Biochemist: An aspartate on one helix of the target lies within reach of an arginine and two tyrosines of our nanobody. The target is SarZ, a helix-turn-helix transcriptional regulator from Bacillota.

Target sequence: MEKHSIGRYIASIYRYQSILINKQFEQYGIGCGQHTILINIALNPGINQKDLSERVKIDRANTHRAIKKLEALGYIHTDRDEDDKQIIRSCLTEKGEKLMPSIKSGLHDITEIMIKNFEDPEREEITNLLQKIEENVQKYVKSLRDDS

Starting nanobody: QVQLQESGGGTVQPGGSLKLSCSAAPEIDFILYSVGWFRQAPGQEREFVAGIRGVLGVTYYADSVKGRFTISRDNAMNAVYLQMNSVKAEDTAVYYCAAGEYGYDYNSFKSYDYWGQGTQVTVSS

Co-folded model of the target and the binder:
Amino acid sequence: MEKHSIGRYIASIYRYQSILINKQFEQYGIGCGQHTILINIALNPGINQKDLSERVKIDRANTHRAIKKLEALGYIHTDRDEDDKQIIRSCLTEKGEKLMPSIKSGLHDITEIMIKNFEDPEREEITNLLQKIEENVQKYVKSLRDDS
Amino acid sequence: QVQLQESGGGTVQPGGSLKLSCSAAPEIDFILYSVGWFRQAPGQEREFVAGIRGVLGVTYYADSVKGRFTISRDNAMNAVYLQMNSVKAEDTAVYYCAAGEYGYDYNSFKSYDYWGQGTQVTVSS
Repeated sequence: MEKHSIGRYIASIYRYQSILINKQFEQYGIGCGQHTILINIALNPGINQKDLSERVKIDRANTHRAIKKLEALGYIHTDRDEDDKQIIRSCLTEKGEKLMPSIKSGLHDITEIMIKNFEDPEREEITNLLQKIEENVQKYVKSLRDDS
Repeated sequence: QVQLQESGGGTVQPGGSLKLSCSAAPEIDFILYSVGWFRQAPGQEREFVAGIRGVLGVTYYADSVKGRFTISRDNAMNAVYLQMNSVKAEDTAVYYCAAGEYGYDYNSFKSYDYWGQGTQVTVSS
């Protein structure tokens, strides 16, 4: 078996997960470019585009494009903020709310594909290890910004 | 109104094998549904056995049947199967095929809107 770095595995897994996400949600007109945005709007009703972009770790241009696509599909609506008309806030529509159970089930099923042969202790441990990796990288990236 | 139909039930010896089939009326496209097998022994509640769901066809099993039963789906035939291997006396039950909306819990019988009439499986020596 050829030995690979953690970084190569993460990149490969992300690519394959994206293929599964695209296939799973294509019937809804969305893919990996939109599902995370939709989920985060569901979790944070009225979120503005800047905060959404920061939360999902996607640049503002791509966040904006995803928001426009989701609005055109009827899953979200946007409104200007009452106090600052330059701020645009996003909420789910009724159609978007009705879609969320299917999104949740789809992500659960994709997770099951990835960990199908794991025993219960392995399922818990992999989650903990991935969280530690994420925390280390996020902290380091934040420290780079502080060097401005 | 018959929208799902099971077949393949019967009597089998312990350790033997049986294959159950479920077909659906044309308006029910299994690839878009959660499809499950449930079973009910006399005096017992209906319990989840195995499920297959969604476009990706991800499968789920009750602990009591893992490694012995295999659920599969034939998209062209719009059919779902339950291959029962290494059967035990405790597998004796009426087996039901069910279909429900994808967004609901796969292992709860309350998540399923369409049910077959059931097919008897009897494990006896």

Structural biologist: That is the target's Asp109, facing the binder's CDR2 and CDR3 loops. Numbering is sequential, not an antibody scheme. All structures and binding outcomes here are computed, not measured. Each candidate is built on and compared with the incumbent, the best design so far.

Biochemist: In the binder's CDR2, Val58 rests against target Asp109 and Ile113. Would histidine in its place likely compromise the hold?

Structural biologist: Yes, severely, by prediction. No reliable binding arrangement emerges, perhaps because a bulky polar ring fits poorly against Ile113.

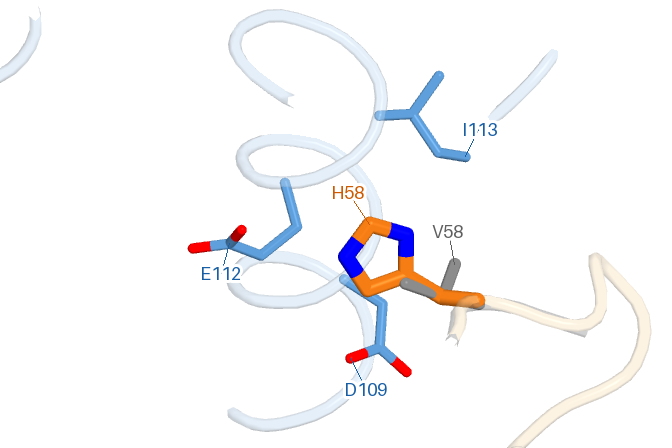
Histidine in place of Val58, overlaid on the earlier pose near Asp109, Glu112 and Ile113, with the old side chain gray, the new orange and the target blue. Only one of the repeated predictions is pictured each time, with dashes for its possible hydrogen bonds; the text counts only contacts that most of the models share.

Biochemist: Tyr60, also in CDR2, hydrogen-bonds to target His108 and Asp109 and lies against both and Glu112. Tell me plainly whether glycine there helps or harms.

Structural biologist: It harms predicted binding greatly, leaving the pose uncertain. Glycine offers neither ring nor hydroxyl, so those contacts presumably vanish.

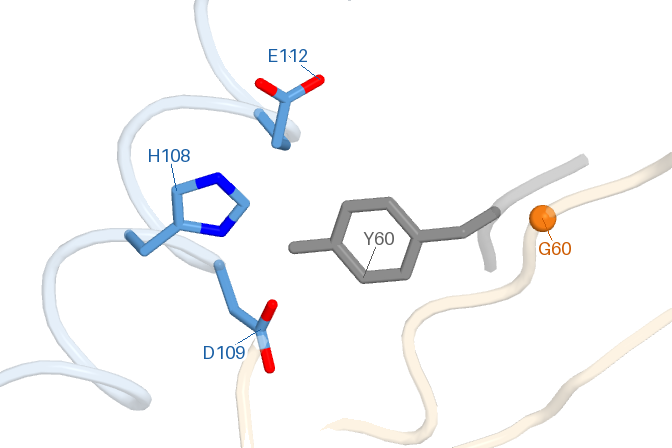
Glycine in place of Tyr60, with target His108, Asp109 and Glu112.

Biochemist: I only have budget for improvements. Does asparagine in place of Val58, against target Asp109 and Ile113, qualify?

Structural biologist: It doesn't; predicted binding plunges, with no dependable pose. Asparagine is near valine's size, which suggests polarity is a problem here.

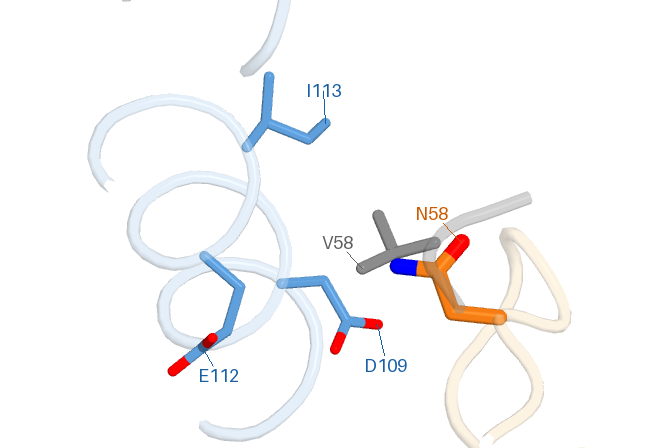
Asparagine in place of Val58, with target Asp109, Glu112 and Ile113.

Biochemist: Would lysine in place of Tyr60, beside target His108, Asp109 and Glu112, weaken the grip?

Structural biologist: Yes, drastically in the model, which finds no convincing placement. Even near two acids, a flexible positive chain seems no substitute for the ring.

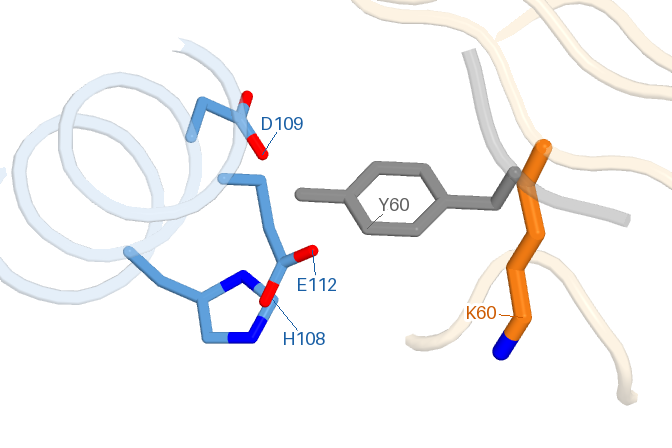
Lysine in place of Tyr60, with target His108, Asp109 and Glu112.

Biochemist: Leu32 in CDR1 only grazes target Gln27. Does glutamine there help or harm?

Structural biologist: It helps predicted binding, and this becomes the incumbent. Gln32 grazes the same residue, so contacts don't explain the gain. A polar group may suit this rim position.

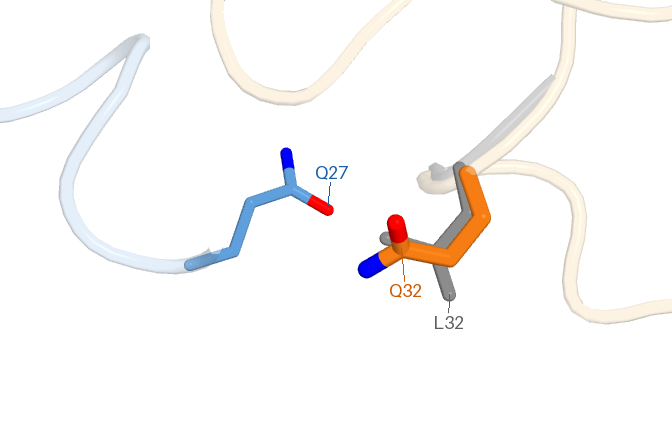
Glutamine in place of Leu32, with target Gln27.

Biochemist: Val55 in CDR2 leans on target Lys23. Does proline in its place earn my budget?

Structural biologist: No, computed binding drops. Pro55 meets Gln24 instead, so its constrained backbone may shift the loop's tip.

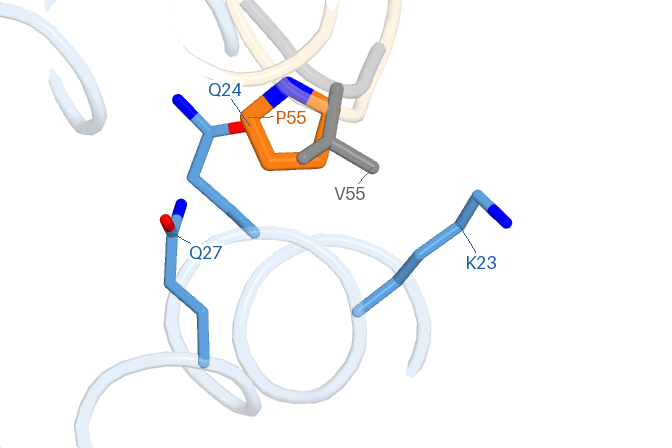
Proline in place of Val55, with target Lys23, Gln24 and Gln27.

Biochemist: Tyr102 in CDR3 hydrogen-bonds to target Gln24, Asp109 and the backbone of Ser105 and Gly106, and touches Ser102. Would tryptophan there compromise the hold?

Structural biologist: Yes, the predicted loss is large and the pose unresolved. Tryptophan lacks the hydroxyl and is probably too broad for this niche.

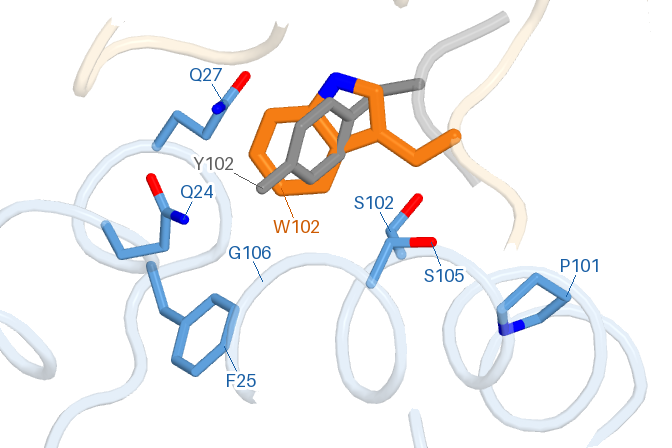
Tryptophan in place of Tyr102, with target residues including Gln24, Ser102, Ser105 and Gly106.

Biochemist: Take lysine in place of Gln32, which brushes target Gln27, plus glycine in place of CDR3's Ser111, which has no lasting contact. Help or harm?

Structural biologist: The pair helps predicted binding, and both swaps enter the incumbent. Neither new residue steadily touches the target, so the cause is unclear and neither earns separate credit.

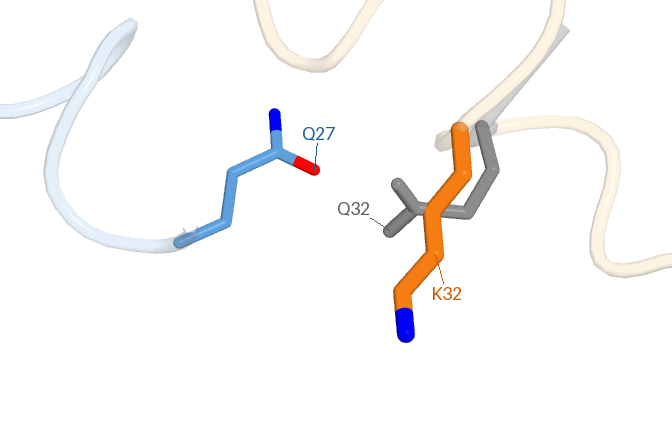
Lysine in place of Gln32, with target Gln27.

Biochemist: Leu56 in CDR2 nestles among target Lys23, Gln24, Ile110 and Ile113, while Tyr104 in CDR3 skims Ser105. Do aspartate at 56 and serine at 104 together qualify?

Structural biologist: They don't; modelled binding falls steeply, with no trustworthy pose. Burying a charge against two isoleucines is a plausible cause, though the swaps aren't separated.

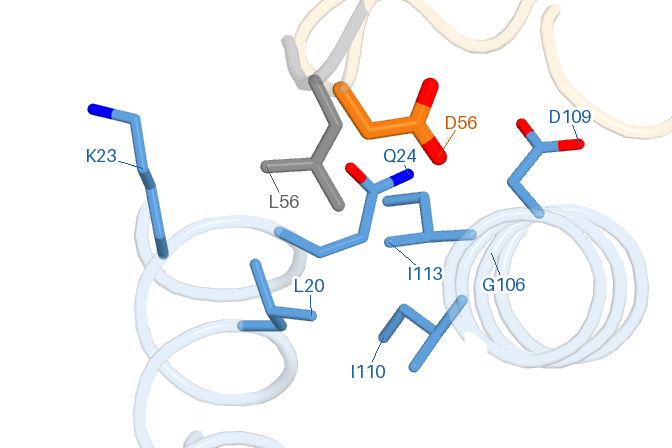
Aspartate in place of Leu56, overlaid on the earlier pose near target Lys23, Gln24, Ile110 and Ile113.

Biochemist: Would phenylalanine in place of Tyr60, which hydrogen-bonds to target His108 and Asp109, loosen the hold?

Structural biologist: Yes, the predicted hold weakens. The ring still lies against His108, Asp109 and Glu112, but both hydrogen bonds go. Since glycine and lysine cost far more, ring and hydroxyl each appear to contribute.

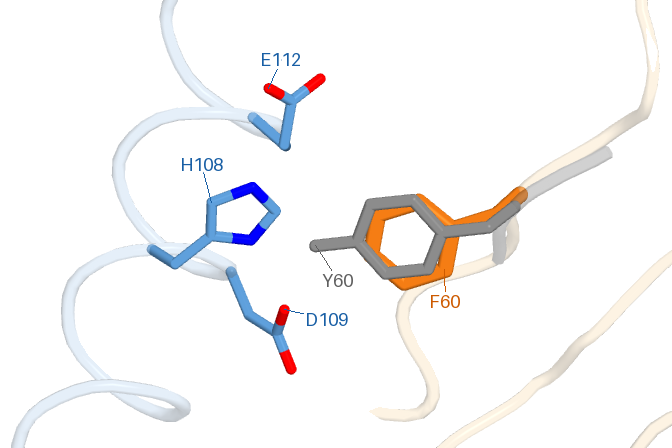
Phenylalanine in place of Tyr60, with target His108, Asp109 and Glu112.

Biochemist: In CDR1, neither Lys32 nor Ser34 keeps contact with the target. Plainly, what about leucine back at 32 with threonine at 34?

Structural biologist: They harm predicted binding badly, and the pose becomes doubtful. Contacts don't explain it. The starting design docks with Leu32, so Thr34 might disturb the loops, but it is never tried alone.

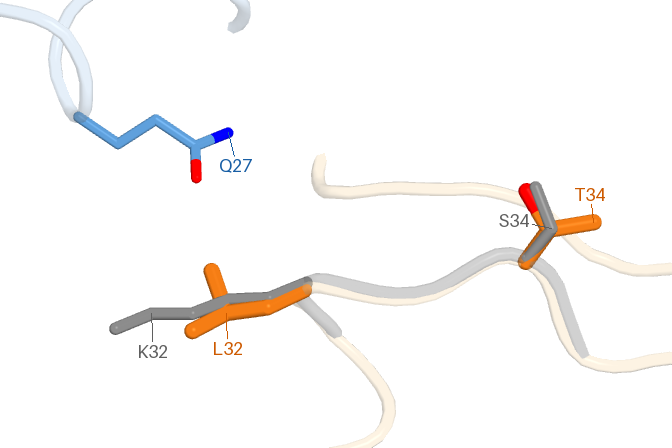
Leucine in place of Lys32 and threonine in place of Ser34, overlaid on the earlier pose near target Gln27.

Biochemist: In the incumbent, Val58 touches target Asp109, Glu112 and Ile113. Is isoleucine there worth funding?

Structural biologist: No, expected binding declines, though less than with histidine or asparagine. Ile58 keeps all three partners, so contacts give no clear reason. The spot may want a nonpolar group no larger than valine.

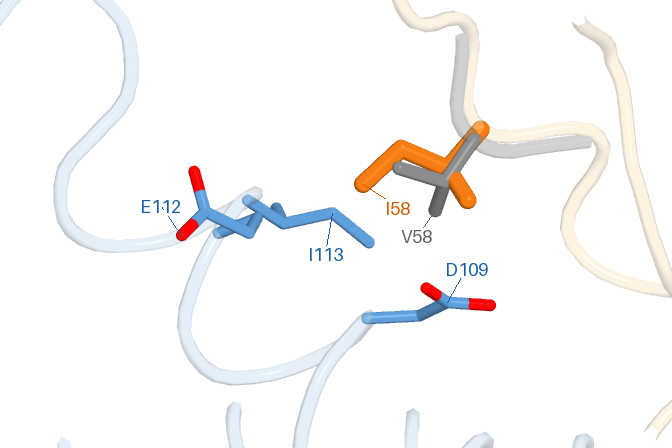
Isoleucine in place of Val58, with target Asp109, Glu112 and Ile113.

Biochemist: Would lysine in place of Leu56, among target Lys23, Gln24, Ile110 and Ile113, undermine the grip?

Structural biologist: Yes, heavily, by prediction, and no credible complex forms. As with the aspartate candidate, I infer that this largely greasy patch disfavors charge. Target Lys23 may also repel it.

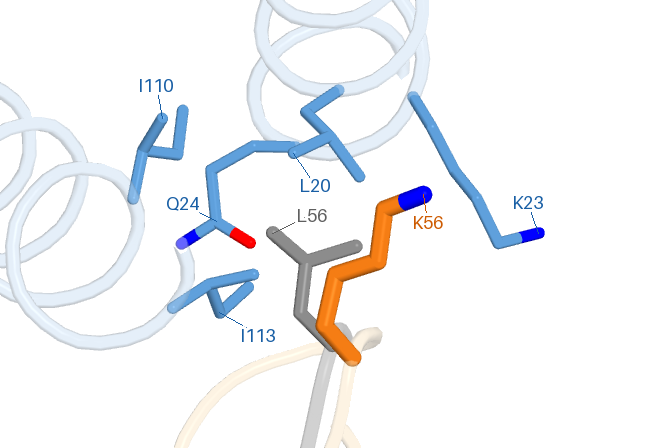
Lysine in place of Leu56, overlaid on the earlier pose near target Leu20, Lys23, Gln24, Ile110 and Ile113.

Biochemist: Does isoleucine in place of Tyr104, which just skims target Ser105, help or harm?

Structural biologist: It helps predicted binding and joins the incumbent. Ile104 still only skims Ser105, but the binder's Arg53 gains hydrogen bonds to that serine, including its backbone. The benefit may be indirect, with the smaller residue letting the arginine settle.

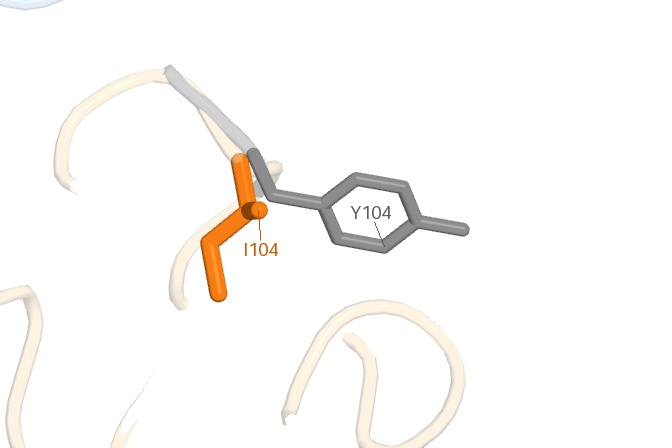
Isoleucine in place of Tyr104, with no target residue close enough to draw.

Biochemist: Consider asparagine in place of Tyr60, the partner of target His108, Asp109 and Glu112, with methionine in place of CDR3's Gly103, which lightly touches Pro101, Ser102 and Ser105. Do they qualify?

Structural biologist: No, computed binding drops sharply. Met103 rests on target Pro101, but Asn60 holds no steady contact and the binder's Arg53 loses Ser105. The missing ring fits the other results at 60, though methionine may share the blame.

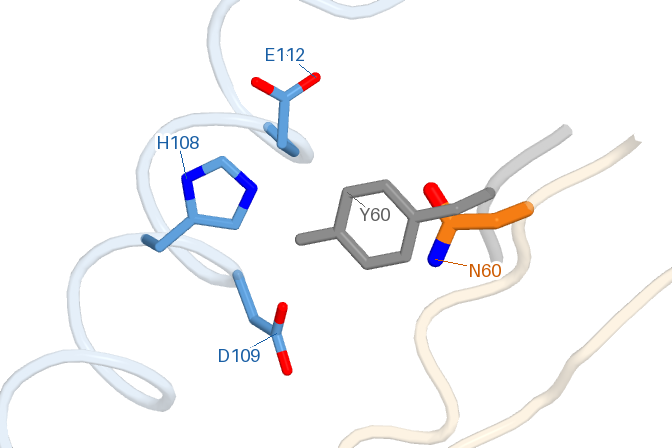
Asparagine in place of Tyr60, with target His108, Asp109 and Glu112.

Biochemist: Arg53 in CDR2 forms a salt bridge with target Asp109 and hydrogen-bonds to Ser105, while Val55 leans on Lys23. Would valine at 53 with aspartate at 55 compromise the hold?

Structural biologist: Yes, the predicted damage is severe, with no settled pose. Valine cannot make the salt bridge, a likely cost, but either swap could contribute.

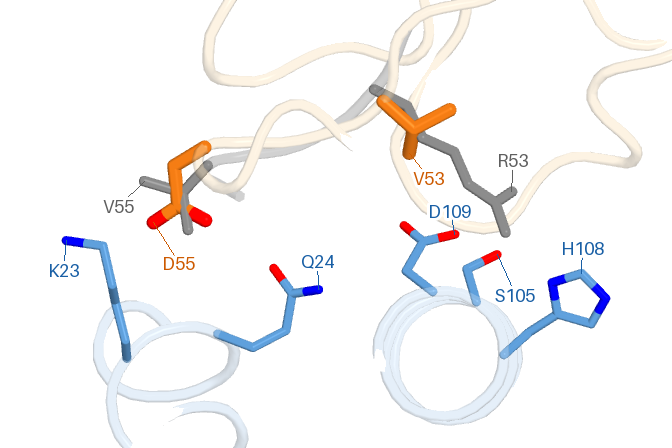
Valine in place of Arg53 and aspartate in place of Val55, overlaid on the earlier pose near target Lys23, Gln24, Ser105 and Asp109.

Biochemist: And tyrosine alone in place of Arg53, which links target Ser105 and Asp109: help or harm?

Structural biologist: It greatly harms predicted binding, and the model cannot place the binder with confidence. Tyrosine can donate a hydrogen bond but lacks the positive charge that Asp109 seems to need here.

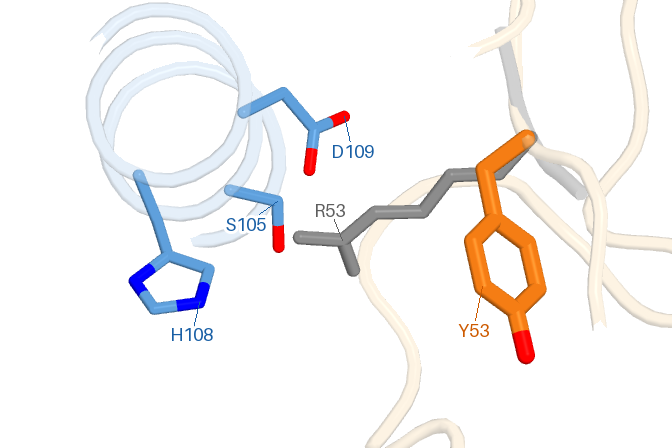
Tyrosine in place of Arg53, with target Ser105, His108 and Asp109.

Biochemist: Which design comes out best?

Structural biologist: The one carrying Lys32, Ile104 and Gly111. It is predicted to bind far better than the start, with a confidently modelled interface.

Final sequence: QVQLQESGGGTVQPGGSLKLSCSAAPEIDFIKYSVGWFRQAPGQEREFVAGIRGVLGVTYYADSVKGRFTISRDNAMNAVYLQMNSVKAEDTAVYYCAAGEYGIDYNSFKGYDYWGQGTQVTVSS

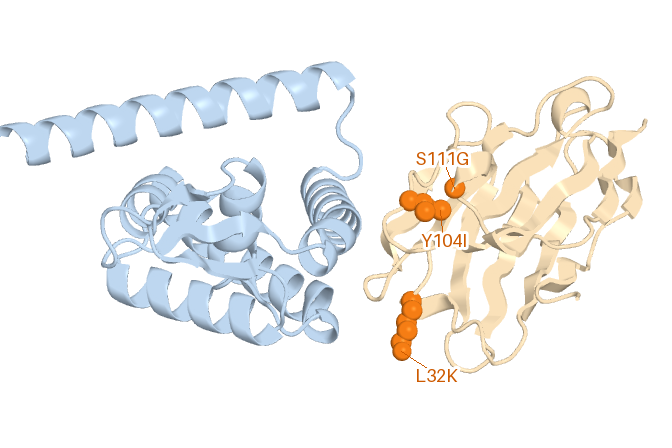
The final complex, with the target pale blue, the binder pale orange and side chains that differ from the start as orange spheres.

Biochemist: So what does this target want from a binder?

Structural biologist: The predictions favor three binder residues converging on target Asp109. Arg53 supplies a salt bridge and also reaches Ser105. Tyr60 supplies a ring and hydroxyl along His108, Asp109 and Glu112. Tyr102 hydrogen-bonds to Gln24 and Asp109 while fitting against Ser105 and Gly106.

Beside them, the predictions favor modest nonpolar side chains: Val55 on target Lys23, Leu56 against Leu20, Lys23 and Gln24, and Val58 on Asp109 and Ile113. They argue against charge at 56, polarity or extra bulk at 58, proline at 55, and replacing the arginine or either tyrosine, even with another aromatic. The predicted gains all come at the margins, from swaps that touch the target lightly or not at all and leave this core in place.